Engineer: The target is a thiol-disulfide isomerase from a member of the FCB group, and the sequence may be one domain of it: MVLFFSVSLLGCKSTSDNLSWKENLDEALKTAQLENKTVLVNFTGSDWCIWCKRLNEEVFSKPEFAEYAEKNLVLVKIDFPREKEQTQETKFYNQQLAAQYKIEGYPTIVLLRKDGSQLGVTGYQEGGATSYVQHLQSFK
The binder is a nanobody, numbered sequentially along the chain shown, and it starts as: QVQLVESGGGLVQAGGSLRLSCAASGSLSEYNSMGWYRQAPGKQRELVAAIFNNGETGYADSVKGRFTLSRDNAKNTVYLQMNSLKPEDTAVYYCNVLDNRFYWGQGTQVTVSS

Predicted complex (target, then binder):
């Protein structure tokens, strides 16, 4: 492995750009069990939702969030785009999850324990990534 | 703001049919989806059928082949034709529109007697 990739640390835009967002909650819960992590489910409208875009820019794209997430979270993105294509199966799956968690608006962040029980629900918060990580940690 | 008006529920014998309809107010062309959910007592609400803005439809496995969803764009109305009804289909059926958020109707009761 060459990893190299090297990619030089100079070429690396941000560690947050390398975060792995799963699209399947069952897979995420299995990973959370194995790694003893919390699941963060992001119900989002990636190509139209202004507050979702702000949450991504101000928090999810920042290294402070990436460092916390890498150690503590399994990330799931459940997206409801208006223009980006999705398979019919993905659209149906995402809508069923939103109904299950009673999502009424975007962004909605659901925190789940590794056994699938709900730890908390939140959304956009001002204050940037360090503050948002502290906010997430307040759900115990 | 979207208002949803449901109709067509009722009591029917097993093997029978019902047709639900749901008229939506507001702008039609920007809905991500319209469709139907159901909730039986003590159970979670489940997605039954949806039509997406590209015209594709999706169905829960439990209703495939028996239920057919259609939409009249001129009337902002979706219809759920429910054939070969079973007692297990007994639930409150909710119309839903997904747009910038989820909008729900008040629900209509469907009861299938054995």
């Amino acid at each position: 492995m060459v990893l190299f990739f090297s990619v030089s640390l100079l070429g690396c835009k941000s560690t947050s750009d390398n975060l792995s967002w799963k699209e399947n909650l069952d897979e995420a819960l299995k990973t959370a069990q194995l790694e003893n992590k919390t699941v963060l489910v992001n119900f989002t409208g990636s190509d139209w939702c202004i507050w979702c875009k702000r949450l991504n820019e101000e928090v999810f794209s920042k290294p402070e969030f990436a460092e916390y997430a890498e150690k503590n979270l399994v990330l799931v993105k459940i997206d409801f785009p208006r223009e980006k294509e999705q398979t019919q199966e993905t659209k149906f799956y995402n809508q069923q999850l939103a109904a299950q968690y009673k999502i009424e608006g975007y962004p909605t962040i659901v925190l789940l324990r590794k056994d699938g029980s709900q730890l908390g629900v939140t959304g956009y918060q001002e204050g940037g990534a360090t503050s948002y990580v502290q906010h997430l940690q307040s759900f115990k | 703001q979207v208002q949803l008006v449901e109709s067509g529920g009722g009591l029917v014998q097993a093997g029978g049919s019902l047709r639900l309809s749901c008229a939506a107010s507001g702008s039609l062309s920007e809905y991500n989806s319209m469709g139907w959910y159901r909730q039986a007592p003590g159970k979670q609400r489940e997605l039954v059928a949806a039509i997406f803005n590209n015209g594709e439809t999706g169905y829960a496995d439990s209703v495939k082949g028996r239920f057919t969803l259609s939409r009249d764009n001129a009337k902002n109305t979706v219809y759920l034709q429910m054939n070969s009804l079973k007692p297990e289909d007994t639930a409150v059926y909710y119309c839903n529109v997904l747009d910038n958020r989820f909008y729900w109707g008040q629900g209509t009761q469907v009861t299938v007697s054995s």

Analyst: Structures and outcomes here are computed, not measured: each effect on binding is inferred from how a structure prediction model scored the interface.

Engineer: The first design makes one substitution in CDR2, F52Y. How does it compare with the starting parent?

Analyst: Predicted affinity is about the same, so the parent stays as it is. In the parent, F52 lies against the target's Q88, K91 and F92. Y52 keeps K91, adds contact with Q95, and hydrogen-bonds to Q95 and to the backbone of F92. Meanwhile, the binder's Y37 loses its hydrogen bond to Q95, and T57's backbone loses one to Q88. Tyrosine keeps the aromatic ring and adds a polar group, so the likeliest reading is that the new bonds and the lost ones roughly cancel.

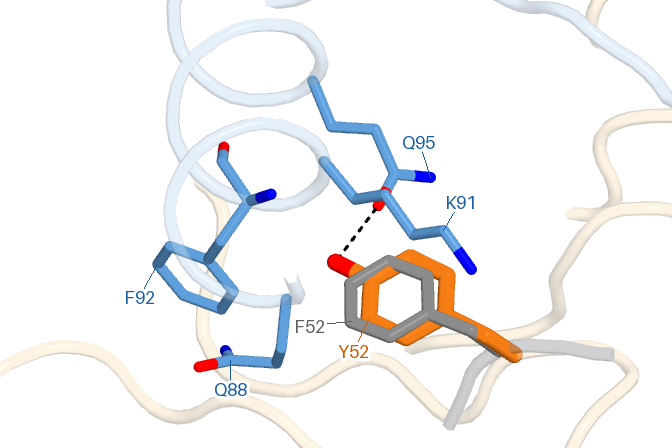
Close-up of F52Y, with the old side chain in gray, the new one in orange and target residues Q88, K91, F92 and Q95 in blue. Each close-up shows one of several predicted models, with close polar atoms joined by dashes; a bond that most other predictions lack is treated as absent in the text.

Engineer: Next is F102Y, in CDR3, on that same starting parent. Does it change anything?

Analyst: It ranks level with the parent, which is kept. F102 sits against the target's A98 and Y106. Y102 holds on to A98, moves onto I103 and E104, and gains a hydrogen bond to Y106 as well as a backbone-to-backbone one with E104. The ring is still there to cover A98, which may be why the design holds its rank, but the extra hydrogen bonds bring no predicted gain.

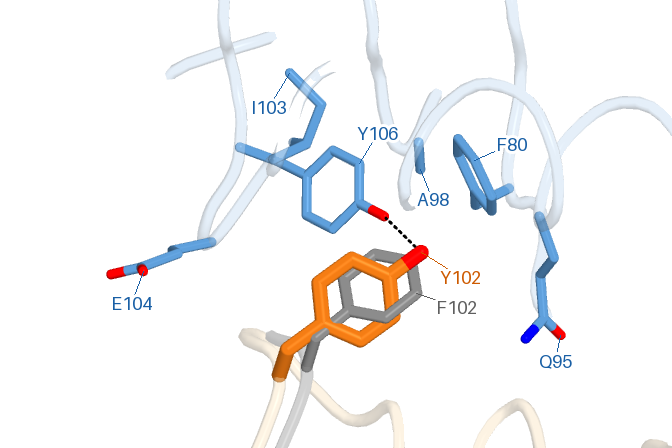
Close-up of F102Y, with target residues F80, Q95, A98, I103, E104 and Y106.

Engineer: Y59G removes a whole side chain at the end of CDR2. What happens?

Analyst: Predicted binding is weaker, and Y59 stays. The tyrosine makes only light contact with the target's Q88 and F92, and G59 keeps just a trace of the contact with F92. F52 picks up contact with Q95, but that doesn't make up the difference. Glycine has no side chain to cover the target and makes a loop more flexible, so either effect could contribute. Even a residue at the rim of the interface can matter.

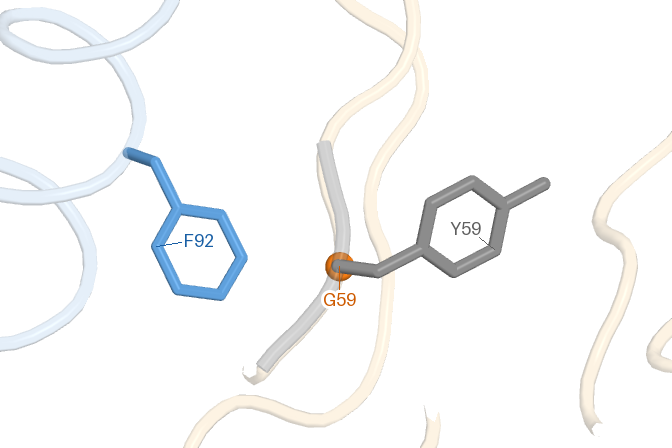
Close-up of Y59G, with target residue F92.

Engineer: D99S takes a negative charge out of CDR3. In the parent, what is that charge doing, and how does the design fare without it?

Analyst: The design ranks better and becomes the new parent. D99 forms a salt bridge with the target's R82, whereas S99 has only light contact with W48, R82 and Y106. Yet R82 is not left unpaired, because the binder's E30 now lies against it and forms a salt bridge of its own. An acidic partner for R82 is therefore still present, supplied from elsewhere in the binder. That may explain why losing D99 is tolerated, though the contacts don't show why the design improves.

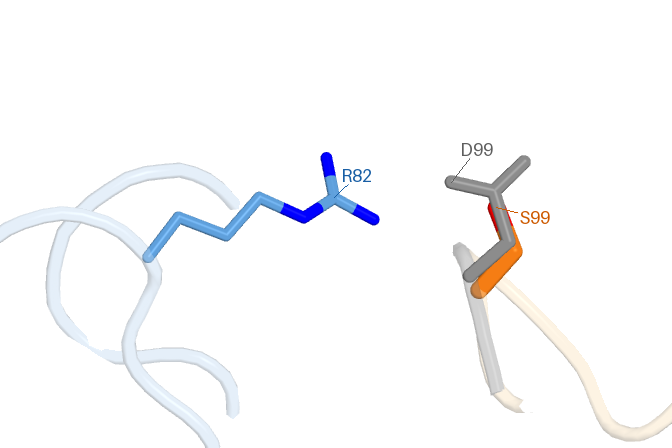
Close-up of D99S, with target residue R82.

Engineer: On the parent with S99, two substitutions come together: S33D in CDR1 and L98F in CDR3. What do they do as a pair?

Analyst: Predicted affinity increases, and both are carried forward. D33 keeps the hydrogen bond to the target's Q95 that S33 makes. At 98, leucine touches F80, Q95 and Y106, while phenylalanine touches F80, Q95 and A98. Around them, Y31 moves onto R82, E30 gives up its contact and salt bridge there, and N32 drops a hydrogen bond to the backbone of F80. A larger aromatic side chain against F80 and A98 could plausibly help, but with no design testing either substitution alone, the credit can't be divided.

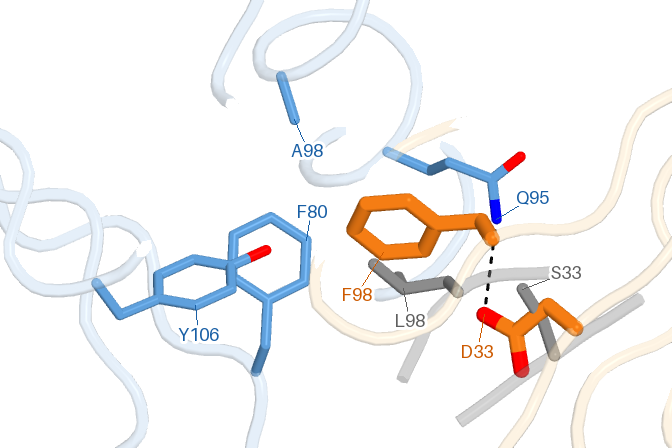
Close-up of S33D and L98F, with target residues F80, Q95, A98 and Y106.

Engineer: Back to position 52, now on the parent with D33, F98 and S99. F52L swaps the ring for a smaller greasy side chain. What is the result?

Analyst: Predicted affinity falls sharply, and F52 is retained. The parent's phenylalanine again covers the target's Q88, K91 and F92. With L52 the model doesn't settle on a reliable placement of the binder, so there are no new contacts worth interpreting. Leucine is still hydrophobic, which suggests that grease alone is not enough here and that the flat aromatic ring matters.

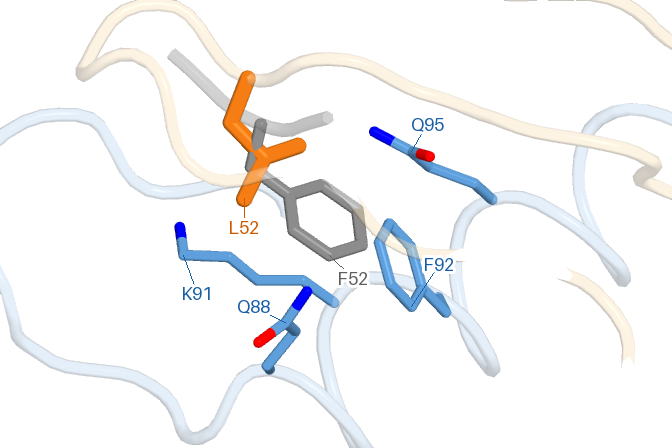
Close-up of F52L, with target residues Q88, K91, F92 and Q95.

Engineer: The same kind of swap at the other aromatic position: F102L in CDR3. How does it rank?

Analyst: Worse than the parent, so F102 stays. In this parent, F102 rests against the target's Q95, A98 and A99; L102 leaves all three and touches I103 instead. Y37 trades its hydrogen bond to Q95 for one to that residue's backbone, and T57's backbone regains its bond to Q88. Those gains do not rescue the design. Leucine is smaller and lacks the ring, so it probably covers the alanine surface less well.

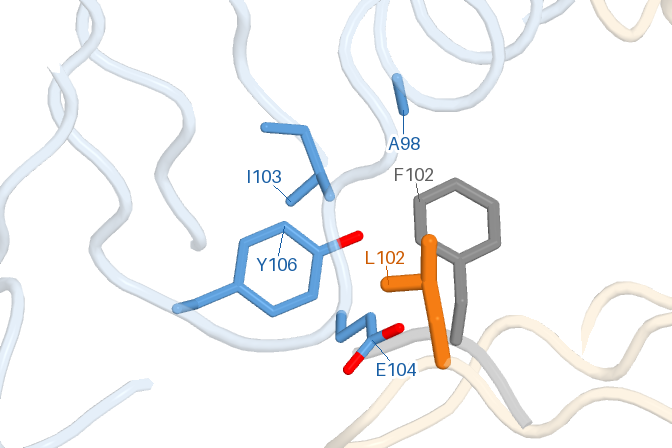
Close-up of F102L, with the old binder laid onto the new pose and target residues A98, I103, E104 and Y106.

Engineer: E56N, in CDR2, exchanges a charged side chain for a shorter neutral one. Does the design hold up?

Analyst: No, predicted binding is weaker, and E56 remains. The glutamate lies along the target's Q88, and N56 has no lasting contact with the target at all. Asparagine is shorter as well as uncharged, so lost reach is the simplest explanation. Lost charge could also play a part, since the target's K91 is in the same region, but the parent shows no salt bridge there.

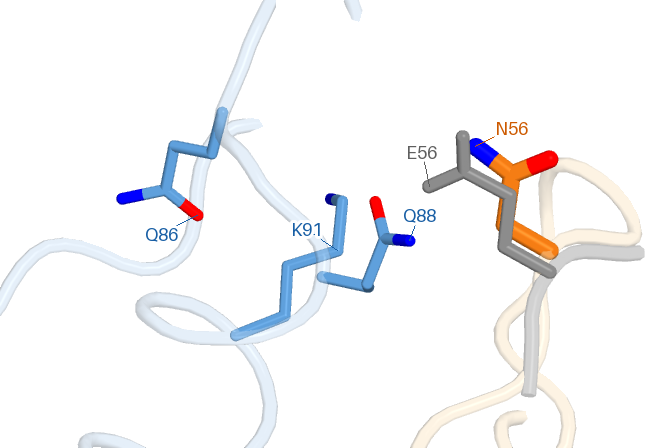
Close-up of E56N, with target residues Q86, Q88 and K91.

Engineer: Position 99 holds a small serine now. What if S99W puts a large aromatic there?

Analyst: The two designs rank about equally, so the parent keeps S99. The serine has no lasting contact with the target in this parent, while W99 lies over R82. An aromatic ring can sit favorably beside a positively charged side chain, yet the added contact earns nothing in the prediction. The contacts don't say what offsets it.

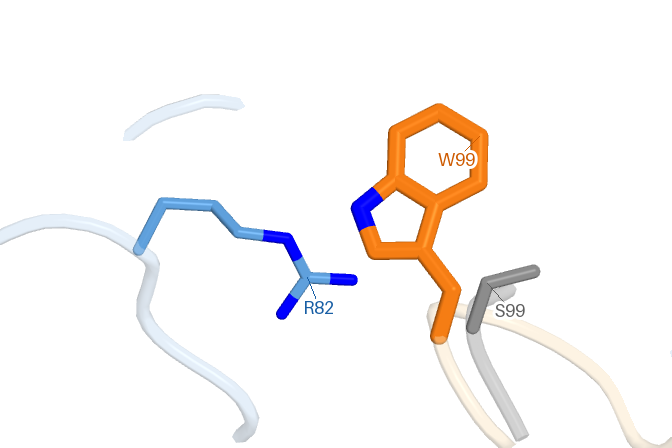
Close-up of S99W, with target residue R82.

Engineer: One position along in CDR3, N100P replaces a polar residue with a rigid one. What does the prediction say?

Analyst: Predicted affinity rises, and P100 joins the parent. N100 touches only the target's Y106. P100 reaches W48, F80 and Y106, and its backbone hydrogen-bonds to Y106, while Y37 loses its hydrogen bond to Q95. Proline is compact and nonpolar, which suits a patch of aromatic residues, and its stiffness may help hold the loop in place.

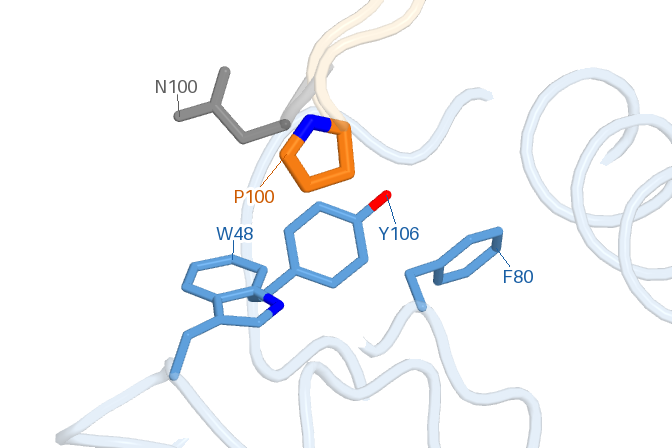
Close-up of N100P, with target residues W48, F80 and Y106.

Engineer: Then P100M tests a longer, flexible hydrophobic residue at that spot. Is it as good?

Analyst: It ranks worse, and P100 is kept. M100 still touches W48 and extends to R82, but contact with F80 and Y106 goes, along with the backbone hydrogen bond to Y106. Both side chains are nonpolar, so hydrophobic character alone does not seem to account for proline's advantage; its rigid, compact shape is a likelier reason.

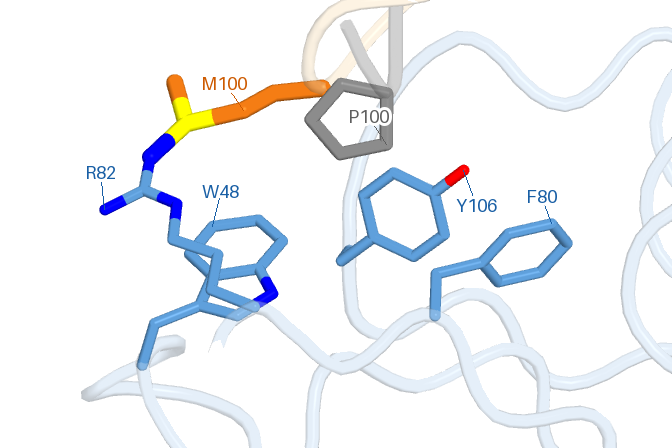
Close-up of P100M, with target residues W48, F80, R82 and Y106.

Engineer: Two CDR2 substitutions arrive together, N54F and G58D. How do they fare on the parent with P100?

Analyst: Predicted affinity decreases, and neither is adopted. N54 has slight contact with the target's K91, and F54 has nothing steady. G58 grazes F92, and D58 sits more fully against it. A50 also gains contact with F92, and T57's backbone bonds to Q88. On contacts alone this doesn't look like a loss, so they don't explain the drop. One possibility is that a charged aspartate sits poorly against the greasy F92, but the pair can't be separated.

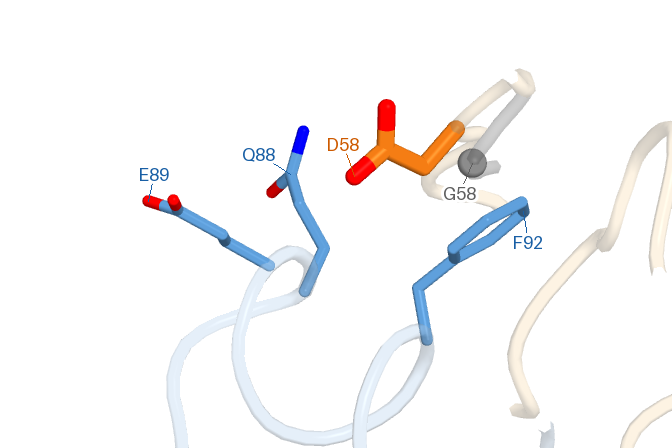
Close-up of G58D, with target residues Q88, E89 and F92.

Engineer: F52Y returns, this time with F102I. What does the combination do?

Analyst: Predicted binding is much weaker, and the parent stands. Y52 makes the same contacts as when it was tried alone: K91 and Q95, with hydrogen bonds to Q95 and the backbone of F92. I102 leaves the target's A98 and A99 for I103 and E104. D33 loses its hydrogen bond to Q95, and P100 loses both its contact with Y106 and its backbone bond there. Since F52Y alone was neutral on the starting design, the loss of the ring at 102 is the likelier culprit, though the parent has changed since then and the two were not separated here.

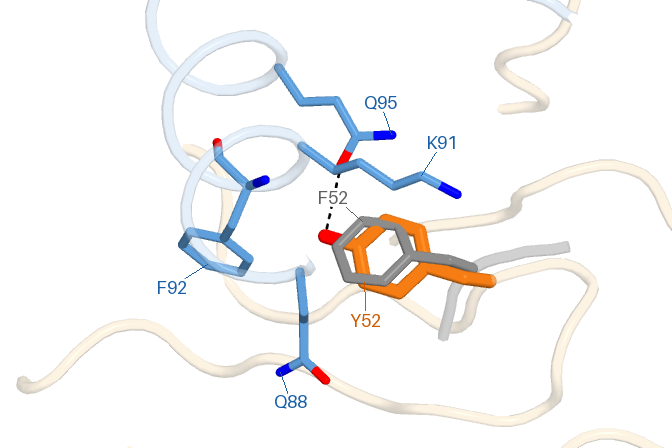
Close-up of F52Y, with target residues Q88, K91, F92 and Q95.

Engineer: P100Y and F102N change two CDR3 positions at once. Where does that design land?

Analyst: Far below the parent, which is unchanged. Y100 keeps W48 and gains contact and a hydrogen bond with R82, but it gives up F80, Y106 and the backbone hydrogen bond. N102 has only faint contact with A98 and I103, where F102 covered A98 and A99. The binder's W104 moves onto A99, and T57's backbone bonds to Q88, without making up the loss. A small polar side chain is a poor match for an alanine surface, but how much each substitution costs is unknown.

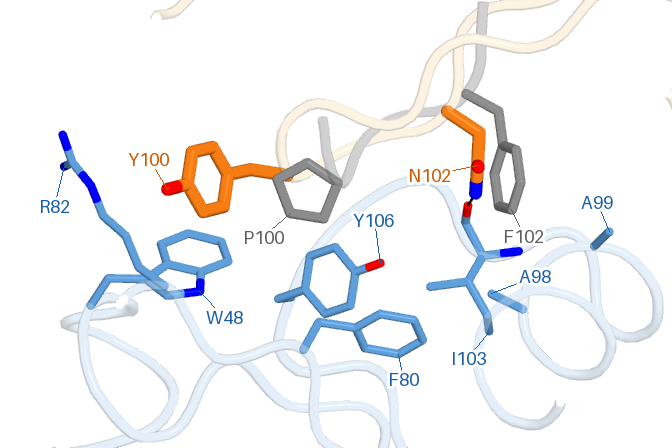
Close-up of P100Y and F102N, with target residues W48, F80, R82, A98, A99, I103 and Y106.

Engineer: And F52M, with a long, flexible hydrophobic side chain at 52?

Analyst: Predicted affinity is far lower, so F52 stays. As with leucine, the model finds no dependable placement for the binder, and the contacts of F52 with Q88, K91 and F92 have no readable replacement. Methionine has length and grease but no ring, which fits the idea that this spot calls for an aromatic.

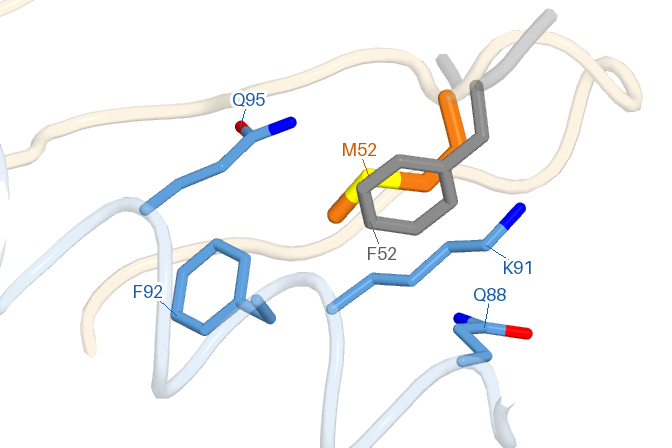
Close-up of F52M, with target residues Q88, K91, F92 and Q95.

Engineer: Which design is the best overall, then?

Analyst: The parent with S33D, L98F, D99S and N100P, which ranks far better than the start in the predictions: QVQLVESGGGLVQAGGSLRLSCAASGSLSEYNDMGWYRQAPGKQRELVAAIFNNGETGYADSVKGRFTLSRDNAKNTVYLQMNSLKPEDTAVYYCNVFSPRFYWGQGTQVTVSS

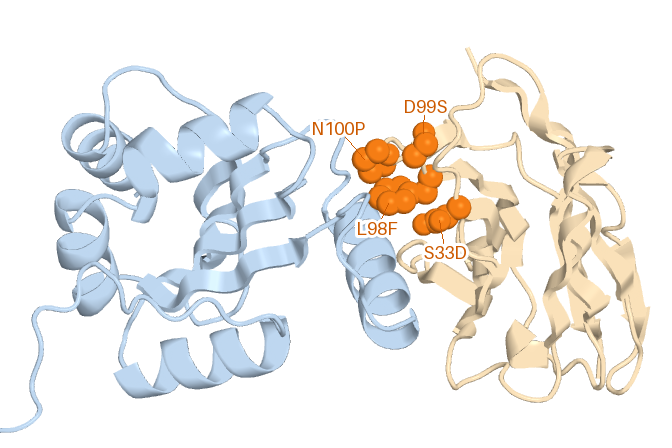
The whole final complex, with the target in pale blue, the binder in pale orange and the side chains that differ from the start as orange spheres.

Engineer: What does this target want from a binder?

Analyst: The predictions favor aromatic rings at two anchor points. At 52, against Q88, K91 and F92, phenylalanine serves well and tyrosine alone matches it, while leucine and methionine fail badly. At 102, against A98 and A99, phenylalanine or tyrosine holds rank and leucine costs affinity; isoleucine and asparagine appear only in poor double designs.

At 100, beside W48, F80 and Y106, compact, rigid proline is favored over asparagine and methionine. Tyrosine there was tried only alongside F102N. Phenylalanine at 98 and aspartate at 33, facing F80 and Q95, are favored as a pair, with their separate shares unknown.

Position 99 is permissive: serine outranks aspartate, and tryptophan equals serine, so a contact with R82 from this spot isn't needed. At the edge of CDR2, keep Y59 and E56, and be wary of changing N54 and G58 together. Above all, avoid trading the rings at 52 and 102 for flexible or polar side chains, and don't count on an added hydrogen bond to raise predicted affinity by itself.